# Fitting a nanobody to an LpdD-like protein

An arginine projects from a helix of the target, with two leucines close by on one side and the edge of a β-hairpin on the other. The target is an LpdD-like chaperone-like domain-containing protein from Bacillales, and the binder was a 120-residue nanobody. All structures and binding effects described here came from computational prediction, not from experiments.

Target sequence: MSIRPIRIRLRAVPMGDDLALLISGGREHIGAVATAYREGDGVKVETHVLPGHREGELAAETARLAALSLNCTVTVAMGIHQDEATREEIDHIVGTVRRLVEKELGRRGFRDAESRS

Starting nanobody: QVQLVESGGGLVQPGGSLRLSCAASGFTISSYYMTWVRQAPGKGPEWIAVIAPGLPIARTDSTKGRFTISRDNAKNTLYLQMTSLKPEDTALYYCAKLSPTGDYLSIDYRGPGTQVTVSS

Here is the predicted structure of the unmutated complex.
């Protein structure tokens, strides 16, 4: 199966103890924004998806994972577009985003809730 | 019925290694966020690592890269590989399944845990 290449970038912008992640690829834009934060014994995520865009689930997943891993508030702005992407191409995009996020989270280390209080 | 059963704990000398296992039943482990949490005497729970659906994620934290989370989907089992163990790693270690309710993701089930004791 042939998969067209797509360049995906992640920029991490600290905001005090919290983090913003800007993730873009292909025709760059903002398709979805998701913010995740610790609440009680879990993580709440709030997502805005712009009309006609499908990045919402990936943005929410990314924010949730980062907030859990770093024990902080994380906002993700995501815009990845590839015309008529196949299922295989979408899976490749998701995998690439996950790898970039894992690399960023590994660089920052894991923080627990008690370390922050 | 969901069950999580940890194993692999025990007494180990400083610098040693252990691999903890978490056998899951009643659900497919690869479909959920899973985490390892430790509870030391007199301390609150400490989340060690988290793994997202579909991919293993190695996390570094207060363990400074000494612990790695992974899973074997065929065995429906989560692992925590622990190396360079220190006395401060002494704790009850348990795995937990996270589940969403709407836009909230929290621990749905946890196991009873396995004791790790690092001592000379």
């Amino acid at each position: 199966m042939s998969i067209r290449p797509i360049r995906i970038r992640l920029r991490a912008v600290p905001m005090g103890d919290d983090l913003a992640l800007l993730i873009s690829g292909g025709r760059e834009h903002i398709g979805a924004v998701a913010t995740a934060y610790r609440e009680g014994d879990g993580v709440k995520v709030e997502t805005h998806v712009l009309p006609g865009h499908r990045e919402g689930e990936l943005a929410a997943e990314t924010a949730r994972l980062a907030a859990l891993s770093l024990n902080c508030t994380v906002t993700v702005a995501m815009g990845i577009h590839q015309d008529e992407a196949t299922r295989e191409e979408i899976d490749h995009i998701v995998g690439t985003v996950r790898r970039l996020v894992e690399k960023e989270l590994g660089r920052r280390g894991f923080r627990d809730a008690e370390s922050r209080s | 019925q969901v069950q999580l059963v940890e194993s692999g704990g025990g007494l180990v000398q400083p610098g040693g290694s252990l691999r903890l296992s978490c056998a899951a039943s009643g659900f497919t482990i690869s479909s959920y966020y899973m985490t390892w949490v430790r509870q030391a005497p007199g301390k609150g729970p400490e989340w060690i690592a988290v793994i997202a659906p579909g991919l293993p994620i190695a996390r570094t934290d207060s363990t400074k890269g000494r612990f790695t989370i992974s899973r074997d989907n065929a065995k429906n089992t989560l692992y925590l590989q622990m190396t360079s163990l220190k006395p401060e790693d002494t704790a009850l270690y348990y795995c937990a399944k996270l589940s969403p309710t709407g836009d909230y993701l929290s621990i749905d089930y946890r196991g009873p845990g396995t004791q790790v004791t690092v001592s000379s």

Numbering runs sequentially along each chain and follows no antibody scheme. At the start, the binder's W47, V50 and L98 lay against target L68, its Y33 and L105 against R64, and its L55 against R98. CDR3 residues 103 to 105 ran alongside the hairpin. Each trial applied one or two swaps to the parent, the best design up to that point.

## Trial 1: D103W

Relative to the parent, D103W made the predicted interaction weaker. The CDR3 aspartate had rested against target K44 and V45, pairing its backbone with that of V45. The tryptophan variant could not be placed reliably, perhaps because its bulk interfered with that pairing, and the parent stayed.

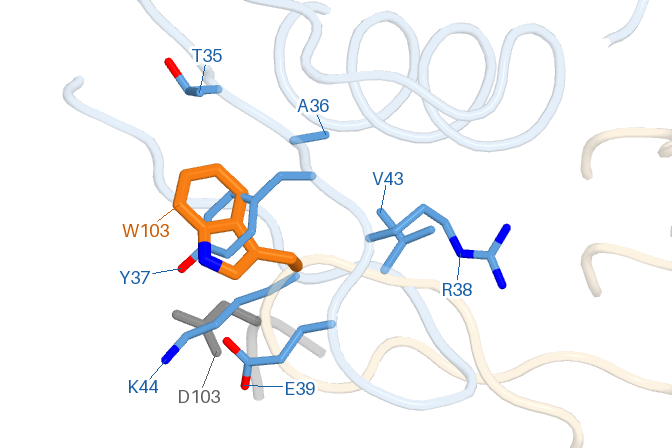
D103W overlaid on the parent's pose near target Y37, V43 and K44, with the old side chain gray, the new one orange and the target blue. Dashes in these pictures mark polar contacts in a single prediction; the discussion ignores those that don't recur across predictions.

## Trial 2: D103N

Our model estimated that D103N boosted binding. Aspartate had held a negative charge near target E46, whereas the similarly sized, neutral asparagine hydrogen-bonded to it. The pose shifted, giving up this residue's contact with K44 but adding a second hydrogen bond to the backbone of target V45. Trading repulsion for hydrogen bonds probably explained the gain, and N103 was carried forward.

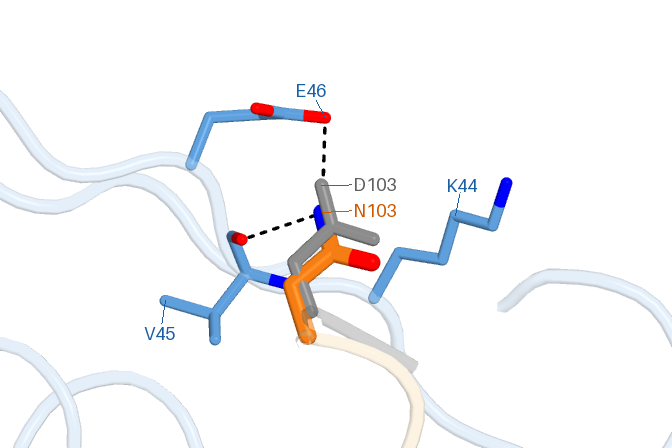
D103N beside target K44, V45 and E46.

## Trial 3: Y104E

With Y104E applied, predicted binding was greatly reduced. The CDR3 tyrosine had covered target E39, G42, V43 and K44 and hydrogen-bonded to the backbone of E39 and D41. The variant had no dependable pose and was dropped. Glutamate lacks the ring and would likely be repelled by this acidic turn.

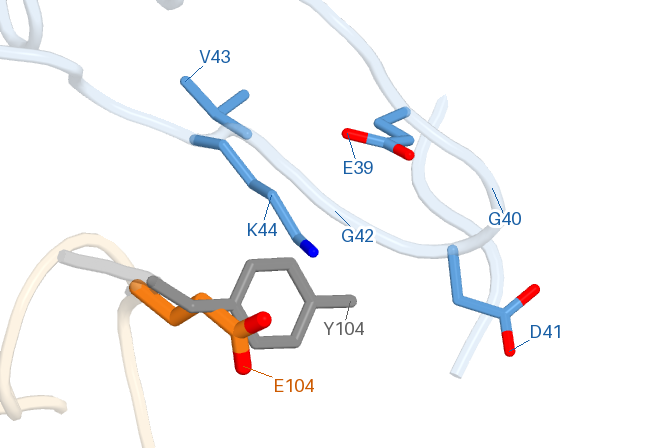
Y104E at the target turn from E39 to K44.

## Trial 4: Y104T

The modelled interface for Y104T was likely worse than the parent's, so tyrosine stayed. Threonine adds no charge, yet it too left the pose uncertain. It was probably too short to span the hairpin and reach its backbone as tyrosine had.

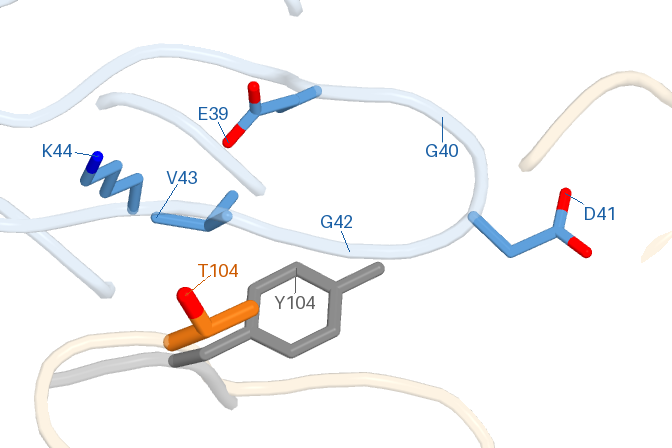
Y104T with target residues E39 through K44.

## Trial 5: N103Y

N103Y made the computed interaction far weaker than the parent's and was rejected. It removed the amide that had bonded to target V45 and E46, and no trustworthy pose emerged. As with tryptophan, a large ring seemed a poor substitute for a compact polar group.

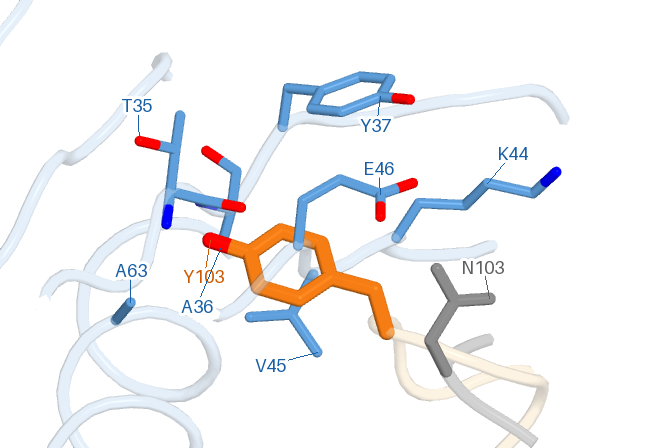
N103Y overlaid on the parent's pose near target K44, V45 and E46.

## Trial 6: I57K

Our model estimated that I57K left binding about the same. The CDR2 isoleucine had leaned on target E102. Lysine might have formed a salt bridge there, but the pose shifted and it found no lasting partner. The parent was retained.

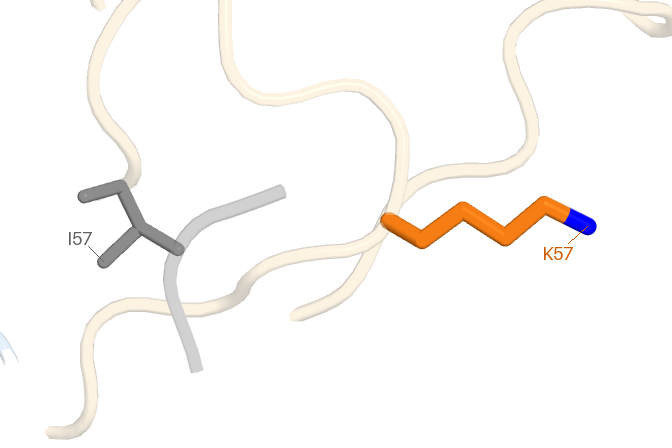
I57K with the parent overlaid on the new pose and no target residue near enough to draw.

## Trial 7: L55R+N103F

With L55R+N103F applied, binding was presumably much reduced, and neither swap was kept. Binder L55 had touched target R98 and E102, while N103 had bonded to V45 and E46. The variant could not be positioned with confidence. Phenylalanine fitted the pattern of unfavorable rings at 103, but the arginine's share was unknown.

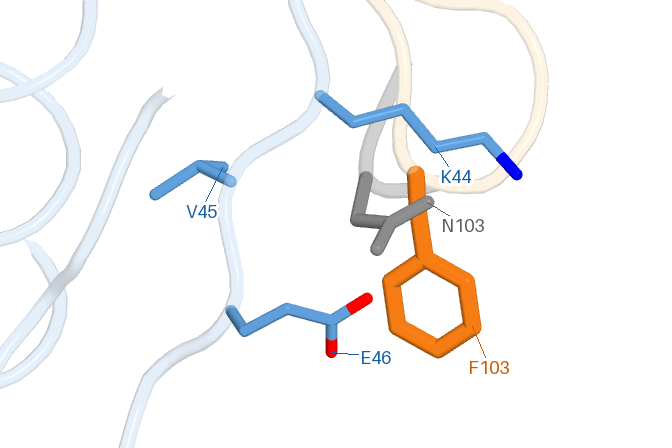
N103F overlaid on the parent's pose beside target K44, V45 and E46.

## Trial 8: N103I+Y104T

The predicted interface for N103I+Y104T was far worse than that of the parent, which stayed. The pair removed both the amide facing target E46 and the ring covering the hairpin turn, leaving no reliable pose. Y104T alone had cost less, suggesting that isoleucine added to the damage.

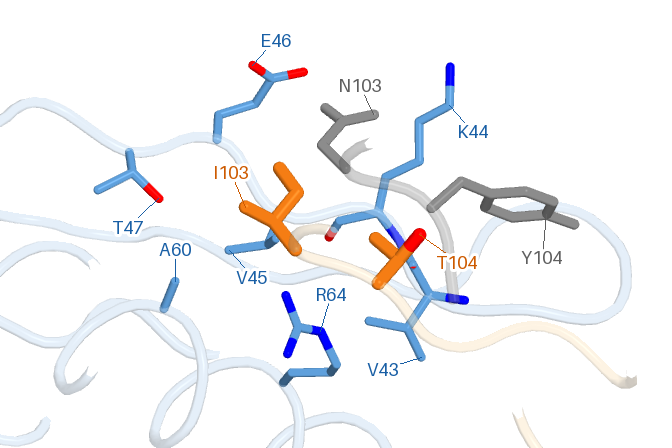
N103I+Y104T overlaid on the parent's pose near target V43 through T47 and R64.

## Trial 9: R59T

Relative to the parent, R59T made the predicted interaction neither stronger nor weaker. The CDR2 arginine had lacked a steady partner. Threonine met target S69, and the binder's K64 reached target A113, but these additions apparently counted for little. The swap was not adopted.

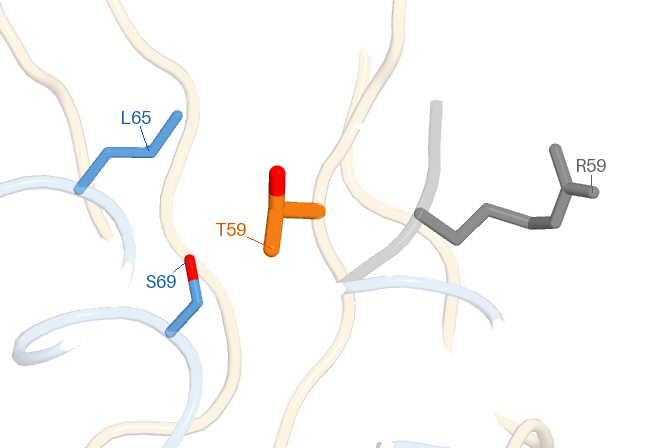
R59T near target L65 and S69.

## Trial 10: I57F

Our model estimated that I57F did not appreciably change binding, so the parent stood. Phenylalanine only grazed target E102, where isoleucine had sat closely, and binder Y33 lost contact with target L65. Together with trial 6, this suggested that position 57 tolerated quite different side chains.

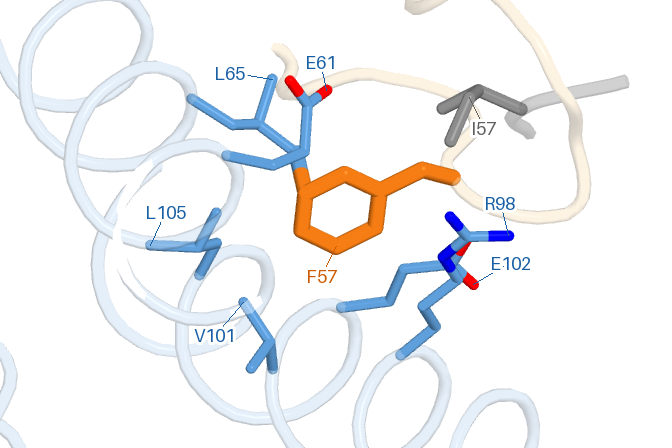
I57F near target L65, R98 and E102, with the parent overlaid on the new pose.

## Trial 11: L55G

With L55G applied, binding was presumably enhanced. Glycine gave up the leucine's packing against target R98 and E102, but its CDR2 neighbors gained. Binder P56 settled onto target L65 and R98, and the I57 backbone hydrogen-bonded to target E102, although binder Y33 lost contact with target L68. A small, flexible residue may have let the loop seat more closely. This variant became the parent.

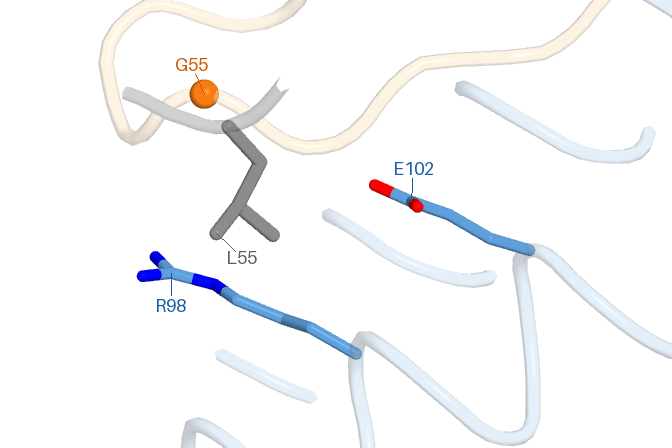
L55G beside target R98 and E102.

## Trial 12: I107R

The modelled interface for I107R was likely far worse than the parent's, and the swap was discarded. The CDR3 isoleucine had only brushed target D41. Arginine offered a complementary charge, yet no reliable pose resulted. The contacts did not explain so large a loss.

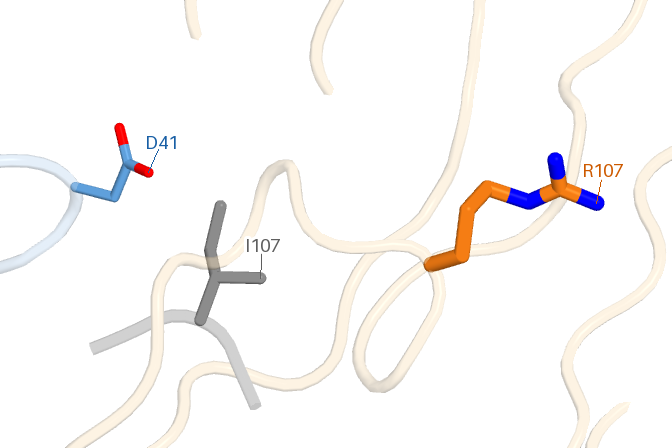
I107R overlaid on the parent's pose near target D41.

## Trial 13: P56E

Relative to the parent, P56E made the predicted interaction far weaker. Proline had nestled among target L65, R98 and E102, whereas the variant's placement was uncertain. Glutamate probably loosened the loop while bringing a negative charge toward a leucine and another glutamate. Proline stayed.

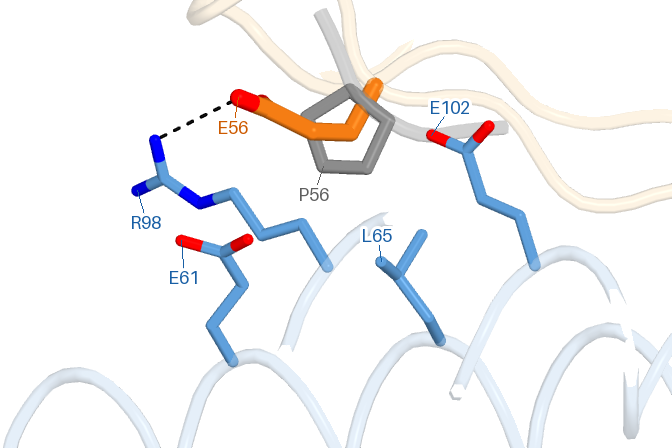
P56E among target E61, L65, R98 and E102.

## Trial 14: I57K+P100T

Our model estimated that I57K+P100T boosted binding, and both swaps were carried forward. K57 preserved the backbone hydrogen bond to target E102. In CDR3, T100 lightly touched target R64, where proline had made no steady contact. These small changes did not account for the gain. I57K had been neutral alone, but on a different parent, so neither swap could take the credit.

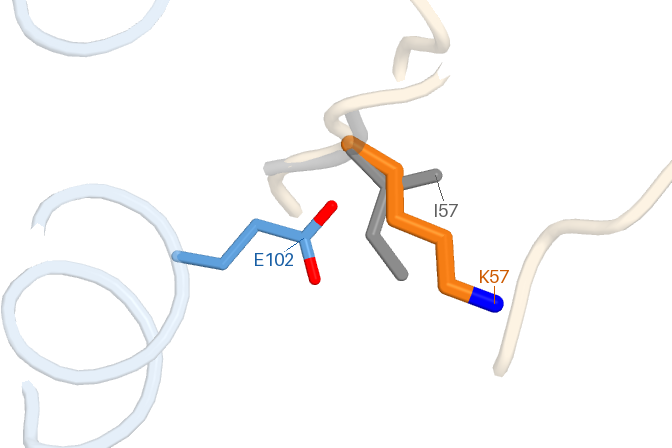
I57K beside target E102.

## Trial 15: Y33F

With Y33F applied, predicted binding was enhanced. The CDR1 tyrosine had rested only on target R64, while phenylalanine engaged E61, R64, L65 and L68. Removing the hydroxyl plausibly let the ring settle against the leucines without burying a polar group.

Nearby, binder V50 reached target L65, and the G54 backbone bonded to target E61. Binder K57 took over from P56 in packing against target E102. F33 was carried forward.

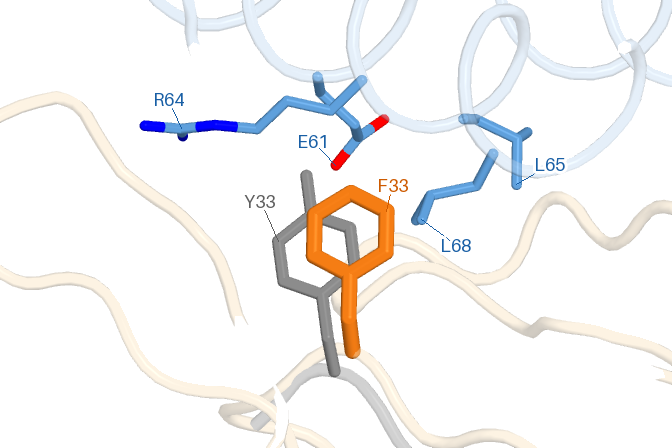
Y33F with target E61, R64, L65 and L68.

## Trial 16: A52L+P56L

The computed interface for A52L+P56L was far worse than that of the parent, which stayed. Both CDR2 leucines added contacts, L52 with target L65 and L56 with target E102, but binder F33 lost its hold on target E61, L65 and L68. The extra bulk may have displaced the ring, though the two swaps were not tested separately.

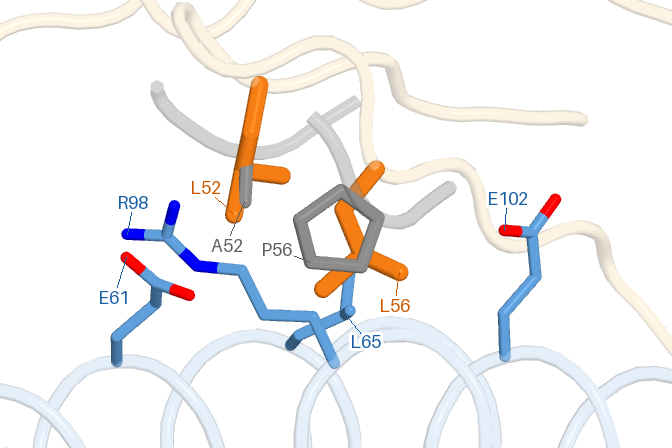
A52L+P56L near target E61, L65, R98 and E102.

## Trial 17: S106P

S106P made the predicted interaction far weaker than the parent's and was rejected. Like serine, proline only skimmed the target turn. Binder L105 gained packing against target V43, and I107 a backbone bond to target D41. However, binder N103 lost its packing and one hydrogen bond with target V45, and K57 lost its bond to target E102. Proline's constrained backbone may have drawn CDR3 toward the turn at the expense of more valuable contacts.

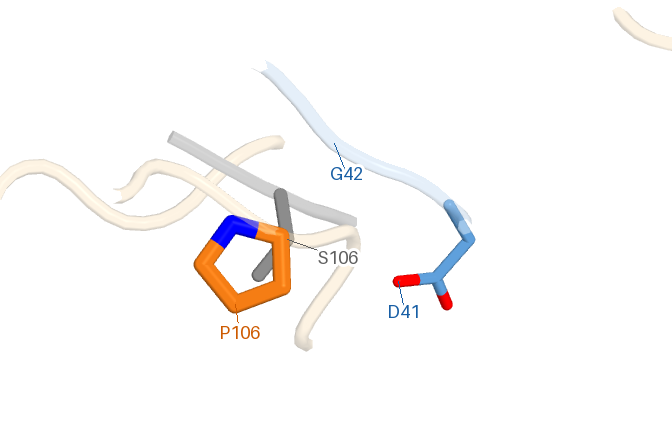
S106P beside target D41 and G42.

## Trial 18: P53H+Y104T

Our model estimated that P53H+Y104T diminished binding, so neither swap was kept. In CDR2, histidine lay against target E61 and hydrogen-bonded to it, where proline had hardly reached. T104, however, lost the tyrosine's bonds to the backbone of target E39 and G42 and most of its packing. Given trial 4, that loss probably outweighed anything histidine offered.

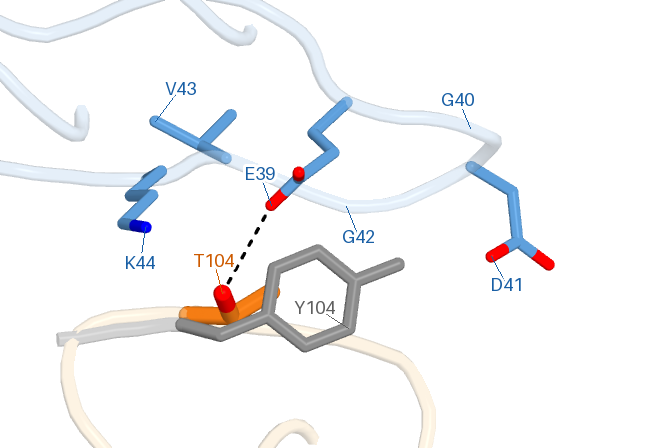
Y104T alongside target E39 through K44.

## Trial 19: T100N

With T100N applied, binding was presumably maintained. Asparagine turned a glancing contact with target R64 into a hydrogen bond. Such a bond may yield little when it merely replaces bonds to water. The parent was retained.

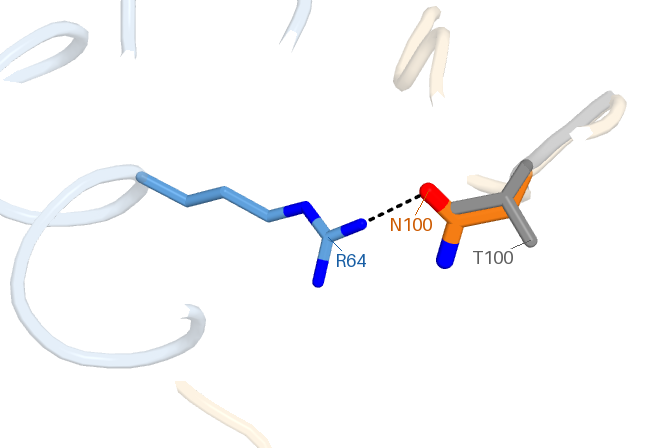
T100N beside target R64.

## What the target wants from a binder

The best design was that of trial 15, which carried Y33F+L55G+I57K+P100T+D103N. It was predicted to bind far better than the start, with a confidently modelled interface.

Final nanobody: QVQLVESGGGLVQPGGSLRLSCAASGFTISSYFMTWVRQAPGKGPEWIAVIAPGGPKARTDSTKGRFTISRDNAKNTLYLQMTSLKPEDTALYYCAKLSTTGNYLSIDYRGPGTQVTVSS

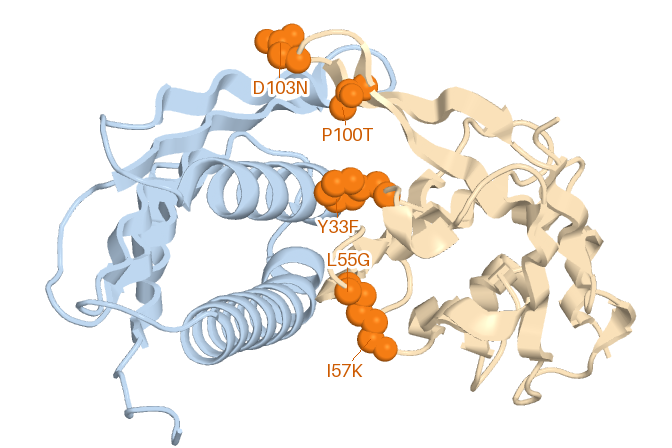
The final complex, with the target pale blue, the binder pale orange and the side chains that differ from the start as orange spheres.

At the hairpin, the predictions favor backbone pairing of binder residues 103 and 105 with target V45 and V43. Position 103 prefers a small, neutral amide that can bond to target E46, and position 104 a tyrosine that covers the turn and bonds to its backbone.

On the helices, they favor a nonpolar cluster of binder F33, W47 and V50 over target L65 and L68. In CDR2, glycine at 55 and proline at 56 suit the surface around target L65 and R98. Position 57 appears tolerant and bonds to target E102 through its backbone.

The predictions argue against an acid or large ring at binder position 103, glutamate or threonine at 104, glutamate at 56, proline at 106, arginine at 107, and leucines at both 52 and 56. They favor preserving the fit of F33, N103 and Y104 over collecting new contacts at their expense.